The target was L-threonylcarbamoyladenylate synthase from Saprospiraceae.

Target sequence: MMNFLEEAEFSAQLILKNEVILYPTDTIWGIGANINDKSSVERVASIKQRPPNKSFIVLVNSLEMLKRYVIRLHPRIETLLYFHKQPLSIIYPHVKDIPDYLLADDKSLAIRVCHHPFCKELIRILDQPLISTSANFSGEPSPGDFSEINPLLLHKVDYVVEFGRIQKEKSQPSVIAKYDEEGELIFIRE

Starting minibinder: MSEKELRDVEEFLNMYLIFEVNGKTKRYKLSDFVPGEGFPTEEEIREALKKVTRAFLEFVRENR

Predicted starting complex, target first:
């Protein structure tokens, strides 16, 4: 049996070999792939049967890592992220060093600082943002825990992480927000 | 805490938060969620942010 650190390394190597994994996050379970391999990203979209007008969320493991990819991070948002320990995805209007195929039509990108210990270690090893999309087929309800994931989905990925499959509590909803030119935060869905 | 860090927290506490669901909006100042009028502790700030999350989830339910 791989321990926590061994499985994070194994999962990172699979992603760097352009394989698709299903992994636990600080919200619901996610499907992950190498952001720098377009065909793997397209495969994730195909697995999900994703609507064409939705962009992906990407995960980073820290505020320090976030700053590598966001242009002009507003000081109030930086302070928010220092204190905010609940899952929060923010749509950033200006990002850098992210492939265009991950961006929305207006070039924005939703990014979450992930607090899940497995995700943090996986992302540390990858040293790049990790694609995250919910572990459900499009149009089906999001799974509250691993046991609610459609078994057909499990067969479509290359590896299903073993860490975290048993959860004592259902995952918290992901709150999504954006901020405007004045730096005000607009909460737009749960 | 340095003068810069204090100023950053003060600026943060004065930010506006907007809830927007199905064409409905509601606006708050973050300090509305902080108890008292003194400079808050880190724990008070974290608790305020939990209250913001709960308030948003309630707003979503009311405006679906």
């Amino acid at each position: 049996m791989m321990n926590f650190l061994e499985e994070a390394e194994f999962s990172a190597q699979l992603i760097l070999k352009n394989e698709v994994i299903l992994y636990p996050t600080d919200t619901i379970w996610g499907i992950g792939a190498n952001i720098n391999d377009k065909s793997s990203v397209e495969r994730v979209a195909s697995i999900k049967q994703r609507p064409p007008n939705k962009s992906f969320i990407v995960l980073v493991n820290s505020l320090e890592m976030l700053k590598r990819y966001v242009i002009r991070l507003h000081p109030r948002i930086e302070t928010l992220l220092y204190f905010h320990k609940q899952p929060l995805s923010i749509i950033y209007p200006h990002v850098k060093d992210i492939p265009d195929y991950l961006l929305a039509d207006d070039k924005s990108l939703a990014i979450r600082v992930c607090h899940h210990p497995f995700c943090k270690e996986l992302i540390r090893i990858l040293d790049q943002p990790l694609i995250s999309t919910s572990a459900n087929f499009s149009g089906e309800p999001s799974p509250g825990d691993f046991s609610e994931i459609n078994p057909l989905l499990l067969h479509k990925v290359d590896y299903v992480v073993e860490f975290g499959r048993i959860q004592k509590e259902k995952s918290q909803p992901s709150v999504i927000a954006k901020y405007d030119e004045e730096g005000e935060l607009i909460f737009i869905r749960e | 805490m340095s003068e810069k860090e204090l100023r950053d927290v003060e600026e943060f506490l004065n930010m506006y938060l907007i809830f927007e669901v199905n064409g409905k909006t509601k606006r708050y100042k973050l300090s509305d969620f902080v108890p008292g009028e003194g400079f808050p502790t880190e724990e008070e700030i974290r608790e305020a942010l939990k209250k913001v999350t709960r308030a948003f989830l309630e707003f979503v339910r009311e405006n679906r």

Every structure and outcome here is a computer prediction, not a measurement.

The first design made the substitution D8N in the binder's first helix, where Asp8 grazed target Thr79. Predicted affinity was essentially unchanged, so the starting sequence remained the template, the best design so far. Asn8 was just as peripheral, suggesting that the charge mattered little.

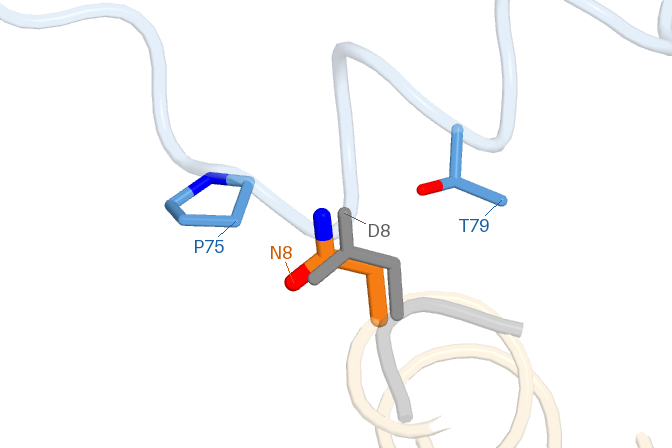
D8N near target Pro75 and Thr79, with the old side chain gray, the new one orange and target residues blue. Here and below, any dashes link polar atoms that lie close in one sampled model; a bond that most other predictions lack is treated as absent in the text.

E5M replaced a glutamate in the same helix that had no lasting contact with the target. This design ranked higher and became the template. Met5 lay against target Tyr82, and its flexible, nonpolar side chain probably covered aromatic surface that glutamate had left unused.

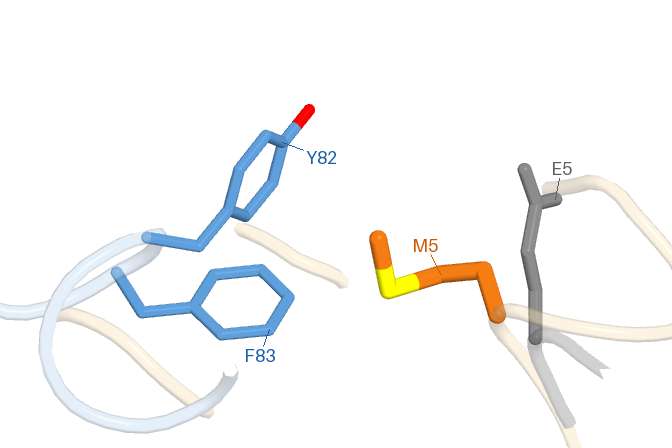
E5M beside target Tyr82 and Phe83.

Next came E11F/F56V. Binder Glu11 only brushed target Arg76, while Phe56, in the second helix, rested on target Val175, Phe187, Ile188 and Arg189. Predicted affinity fell sharply. Phe11 gained contacts with target His74, Pro75 and Arg76, but Val56 reached only Phe187. Losing the large ring was a plausible cause, though removing the acid beside Arg76 may also have contributed.

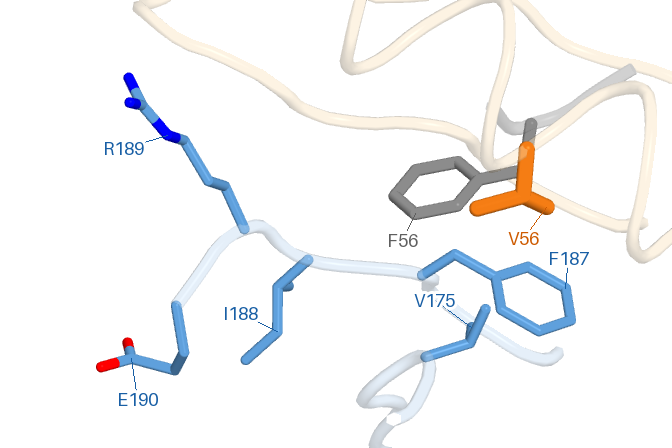
F56V with target Val175 and Phe187 through Glu190.

L49E changed a leucine in the second helix that nestled among target Leu80, Phe83 and His84. It was computed to be strongly unfavorable. No reliable bound arrangement emerged, probably because burying a charge against this largely nonpolar patch was costly.

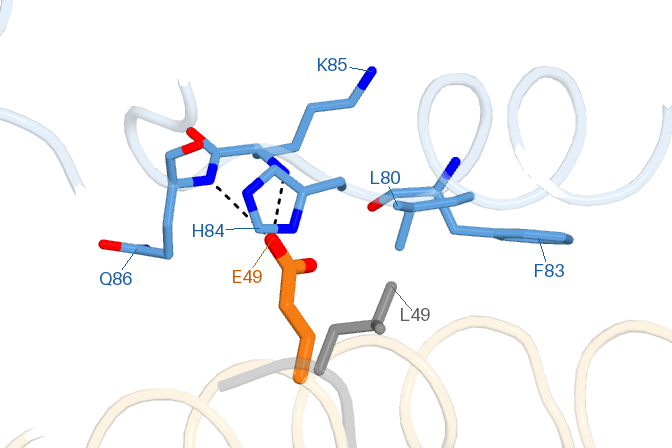
L49E with target Leu80 and Phe83 through Gln86.

L49N put a neutral amide against the same three target residues. It ranked far below the template. Asn49 touched only His84, so avoiding a charge was apparently not enough: the patch seemed to need leucine's hydrocarbon surface.

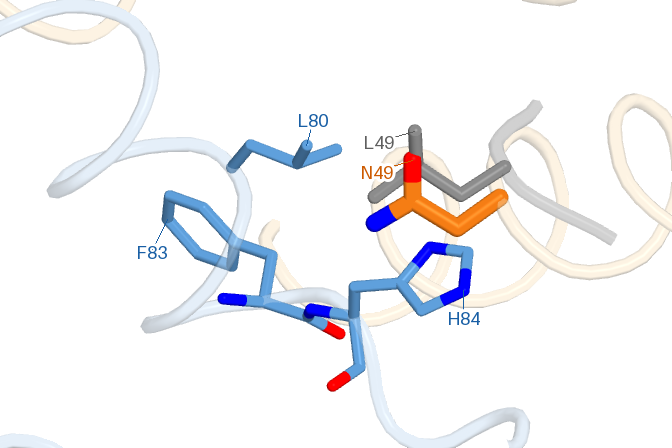
L49N beside target Leu80, Phe83 and His84.

V21I/L49F combined an aromatic replacement for that leucine with a change to Val21, which skimmed target Ile188 from the binder's first strand. The pair was predicted to weaken binding greatly. Ile21 stayed marginal, and Phe49 kept all three of leucine's partners, so the contacts offered no clear explanation. The rigid ring may have fitted poorly, but its effect was not separated from that of Ile21.

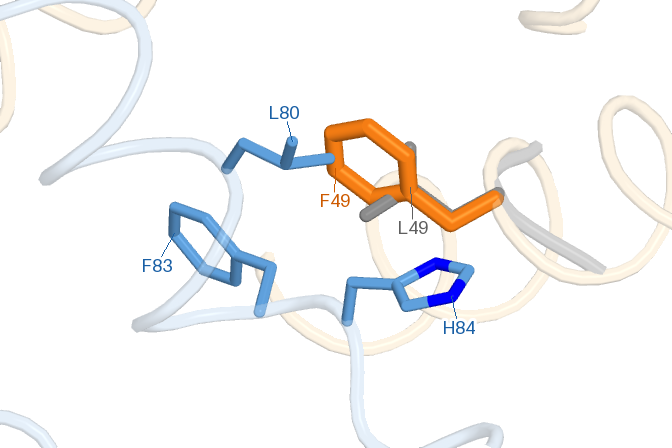
L49F against target Leu80, Phe83 and His84.

F56Y/R64Q altered the ring lying across target Val175 and Phe187, along with the binder's terminal arginine, which formed a salt bridge with target Glu190. Predicted affinity increased, and both substitutions entered the template. Tyr56 kept those two packing partners and added a hydrogen bond to the backbone of target Ile188, while Gln64 gave up the salt bridge. The new hydroxyl looked the likelier source of the gain, although the two changes arrived together.

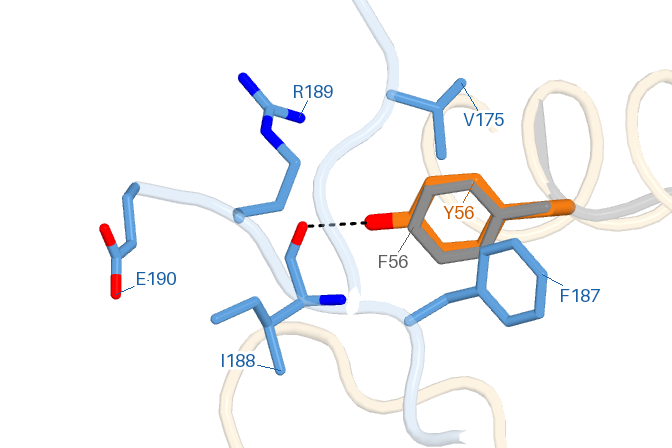
F56Y with target Val175 and Phe187 through Glu190.

Y16L/I18T modified the binder's first strand. Tyr16 leaned on target Glu184, Ile18 touched Glu184 and Ile186, and their backbones hydrogen-bonded to target Leu185 and Phe187. The ranking hardly moved, and the template stayed. Both smaller residues preserved the backbone bonds, which suggested that strand pairing mattered more than these particular side chains.

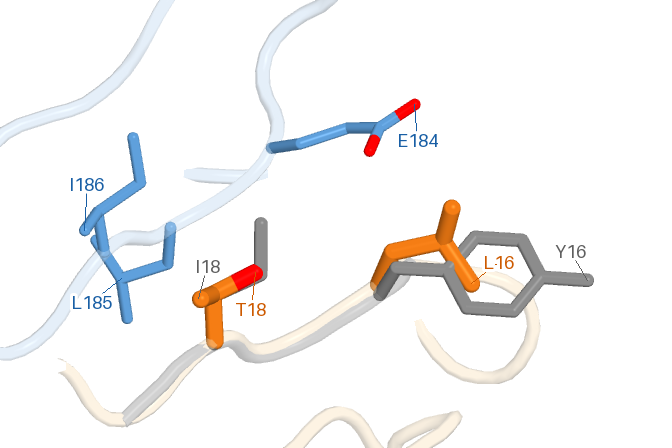
Y16L and I18T alongside target Glu184, Leu185 and Ile186.

M5E/E20R took away the methionine now touching target Tyr82 and Phe83, and reversed the charge of binder Glu20, whose backbone paired with target Phe187. The combination was expected to hurt binding. Glu5 made no stable contact, while Arg20 kept the pairing but came close to the like charge of target Lys178. Since Met5 had helped on its own, its removal probably explained at least part of the decline.

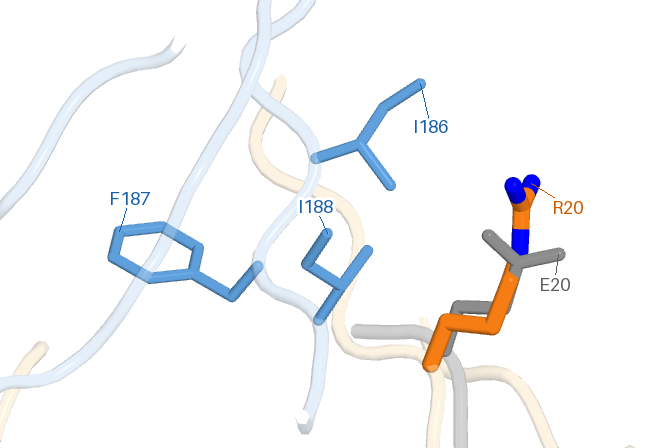
E20R near target Ile186, Phe187 and Ile188.

In D8T/R46Y, the outgoing binder residues were Asp8, at the edge of target Thr79, and Arg46, which lay on target Phe83 from the second helix. This design ranked lower. Thr8 settled against Thr79, but Tyr46 contacted target Lys85 instead of Phe83, and binder Glu11 lost a salt bridge with target Arg76. Thinner coverage of Phe83, which Met5 also left, may have outweighed the gains.

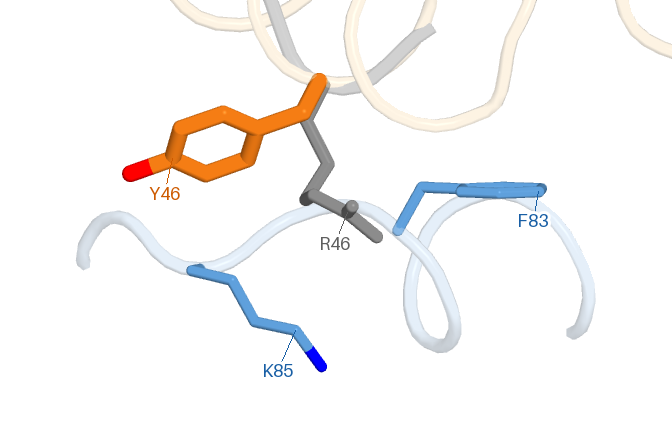
R46Y with target Phe83 and Lys85.

I45T/Y56F made binder Ile45, another neighbor of target Phe83, smaller and more polar, and removed the Tyr56 hydroxyl that bonded to target Ile188. The result was a large decrease in predicted affinity. Both new residues still touched the target, but Phe56 could not make that hydrogen bond, and Thr45 offered Phe83 less nonpolar surface. Either could have contributed.

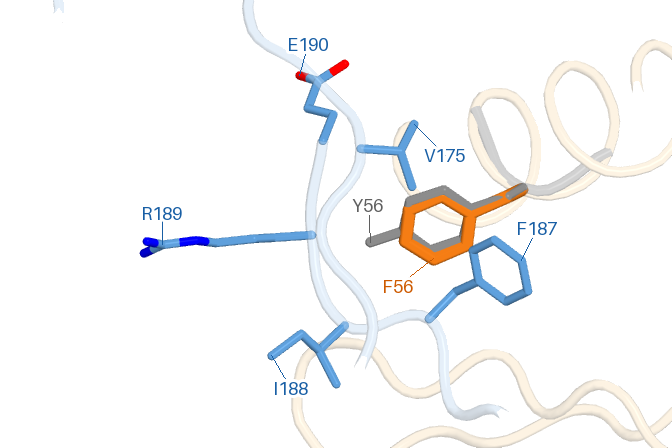
Y56F with target Val175 and Phe187 through Glu190.

V9K/M15Q exchanged two nonpolar binder residues: Val9, against target Phe83, and Met15, in the loop after the first helix, against target Arg76 and Leu185. The pair was computed to be unfavorable. Lys9 still met Phe83, and Gln15 hydrogen-bonded to target Tyr179 but no longer reached Leu185. The added polar bond apparently did not repay the loss of hydrophobic character.

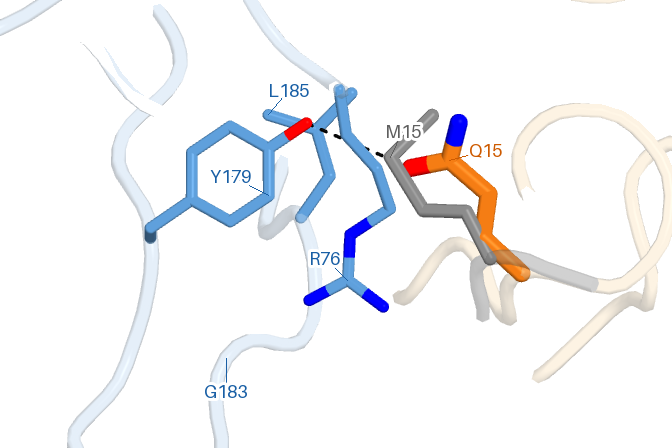
M15Q among target Arg76, Tyr179, Gly183 and Leu185.

Y56L changed only the binder tyrosine that covered target Val175 and Phe187 and bonded to Ile188. It was predicted to weaken binding substantially. Leu56 retained both packing partners but lost the hydrogen bond. Together with the valine and phenylalanine variants, this pointed to a preference for a long aromatic side chain with a polar tip.

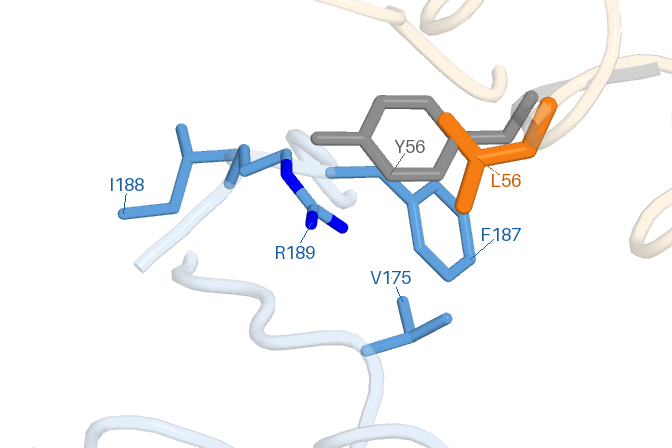
Y56L with target Val175, Phe187, Ile188 and Arg189.

E11L/R27I removed two salt bridges, one from binder Glu11 to target Arg76 and one from Arg27, in the binder's second strand, to target Glu184. The design ranked much lower. It yielded no dependable pose, perhaps because two charged target residues were left facing nonpolar partners, though the individual effects remained unknown.

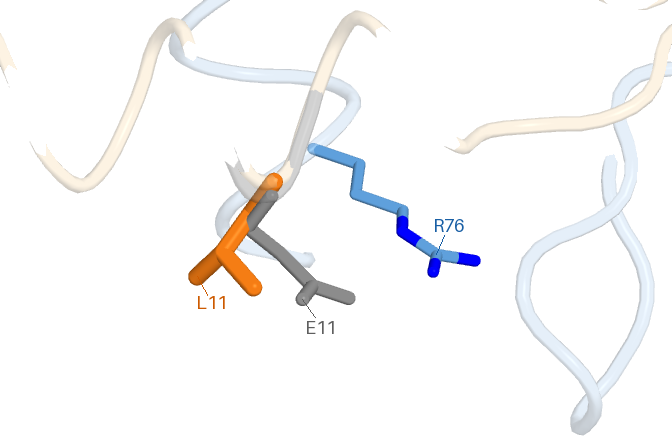
E11L near target Arg76, with the variant laid onto the template's pose.

F12L/T53I changed one residue in each binder helix. Phe12 sat on target Thr79 and Leu80, and Thr53 hydrogen-bonded to target Gln86. The pair was predicted to strengthen binding and became the new template. Leu12 kept the same partners, Ile53 traded the hydrogen bond for packing against target His84 and Val175, and binder Met15 now reached Leu80. A more continuous hydrophobic surface was a likely reason, with neither substitution tested alone.

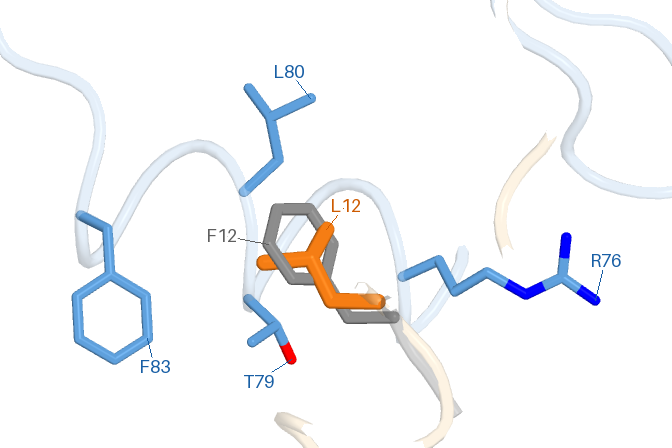
F12L among target Arg76, Thr79, Leu80 and Phe83.

F19I replaced a ring in the binder's first strand that rested on target Phe187. Predicted affinity decreased. Ile19 still touched Phe187, but binder residues 15, 18 and 20 each lost a packing contact. The broader aromatic side chain may have seated this whole stretch better.

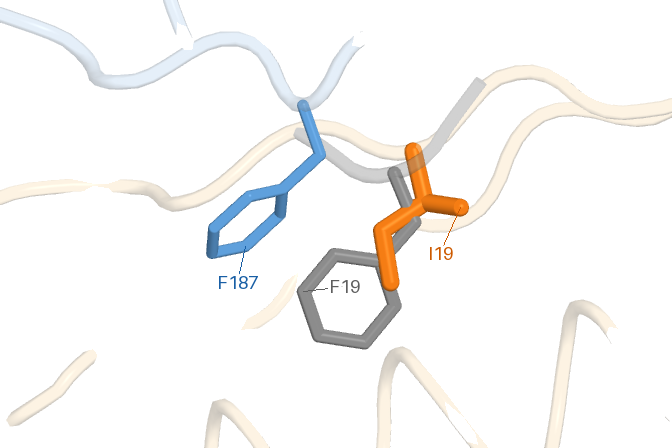
F19I against target Phe187.

E11D/K50E shortened the binder acid paired with target Arg76 and reversed the charge of Lys50, which lay along target Gln86. The effect was computed to be about neutral, so neither was kept. Asp11 maintained the salt bridge and Glu50 still touched Gln86. Either acid seemed to serve at position 11, and the uncharged glutamine appeared indifferent to its neighbor's charge.

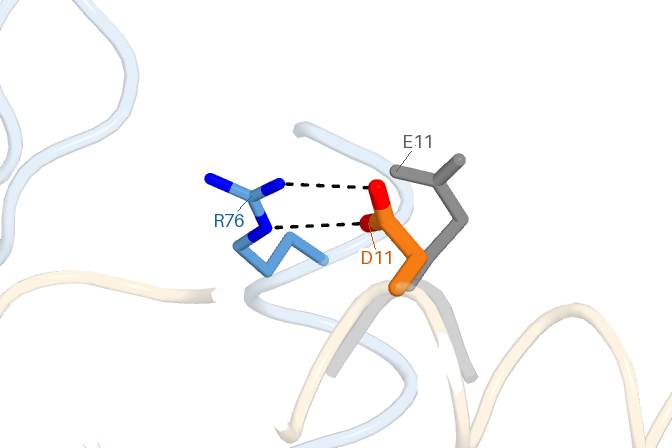
E11D beside target Arg76.

E20R/V52A changed binder Glu20, which touched target Ile186 and paired with the Phe187 backbone, and Val52, which met target Phe187 from the second helix. It ranked level with the template, which was retained. Arg20 preserved glutamate's contacts, while Ala52 fell out of reach. Both side chains seemed dispensable here, further implicating the loss of Met5 in the M5E/E20R result.

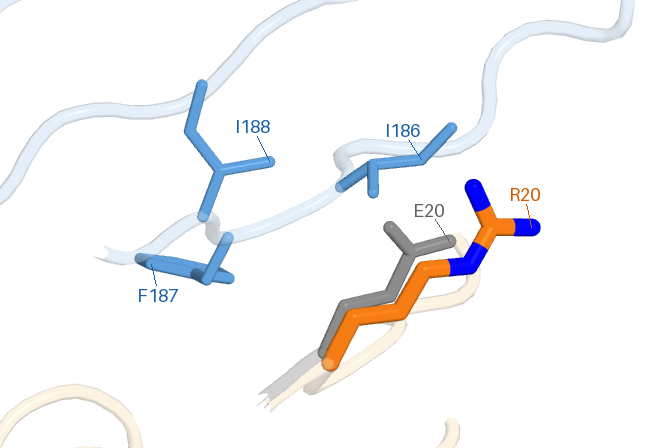
E20R alongside target Ile186, Phe187 and Ile188.

The best design overall carried E5M/F12L/T53I/F56Y/R64Q. It ranked far above the starting minibinder, and its interface was predicted with confidence.

Final sequence: MSEKMLRDVEELLNMYLIFEVNGKTKRYKLSDFVPGEGFPTEEEIREALKKVIRAYLEFVRENQ

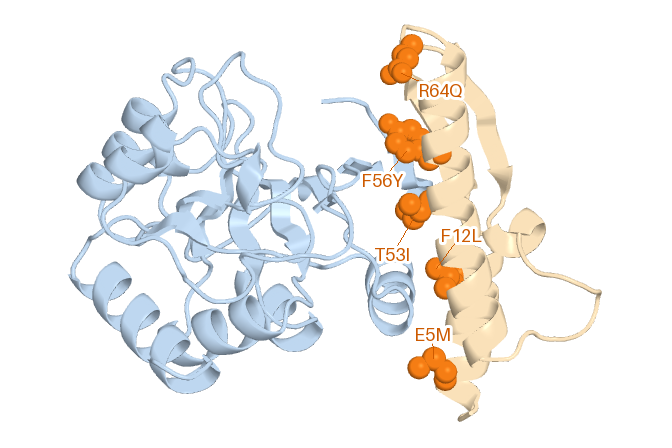
The whole final complex, with the target pale blue, the binder pale orange and side chains that differ from the start as orange spheres.

The predictions favored a binder that covered two nonpolar target patches and paired with the strand at Leu185 to Phe187. Against the target's Thr79 to His84 stretch, binder Leu49 appeared central, supported by Met5 and by hydrophobic residues at positions 9, 12, 15, 45 and 53. Around target Val175 and Phe187, the preference was for aromatic rings: Phe19, and Tyr56 with its hydrogen bond to the target backbone. The favored designs also kept an acid at binder position 11 facing target Arg76. Binder positions 16, 18 and 20 tolerated other side chains while their backbone pairing held.

The changes to avoid, by these predictions, were a polar or charged residue at binder position 49, a smaller aliphatic residue at 19 or 56, and removing both salt bridges to target Arg76 and Glu184. On the weaker evidence of paired substitutions, the predictions also disfavored a bulky ring at 49 and more polar replacements for the hydrophobic residues around target Phe83.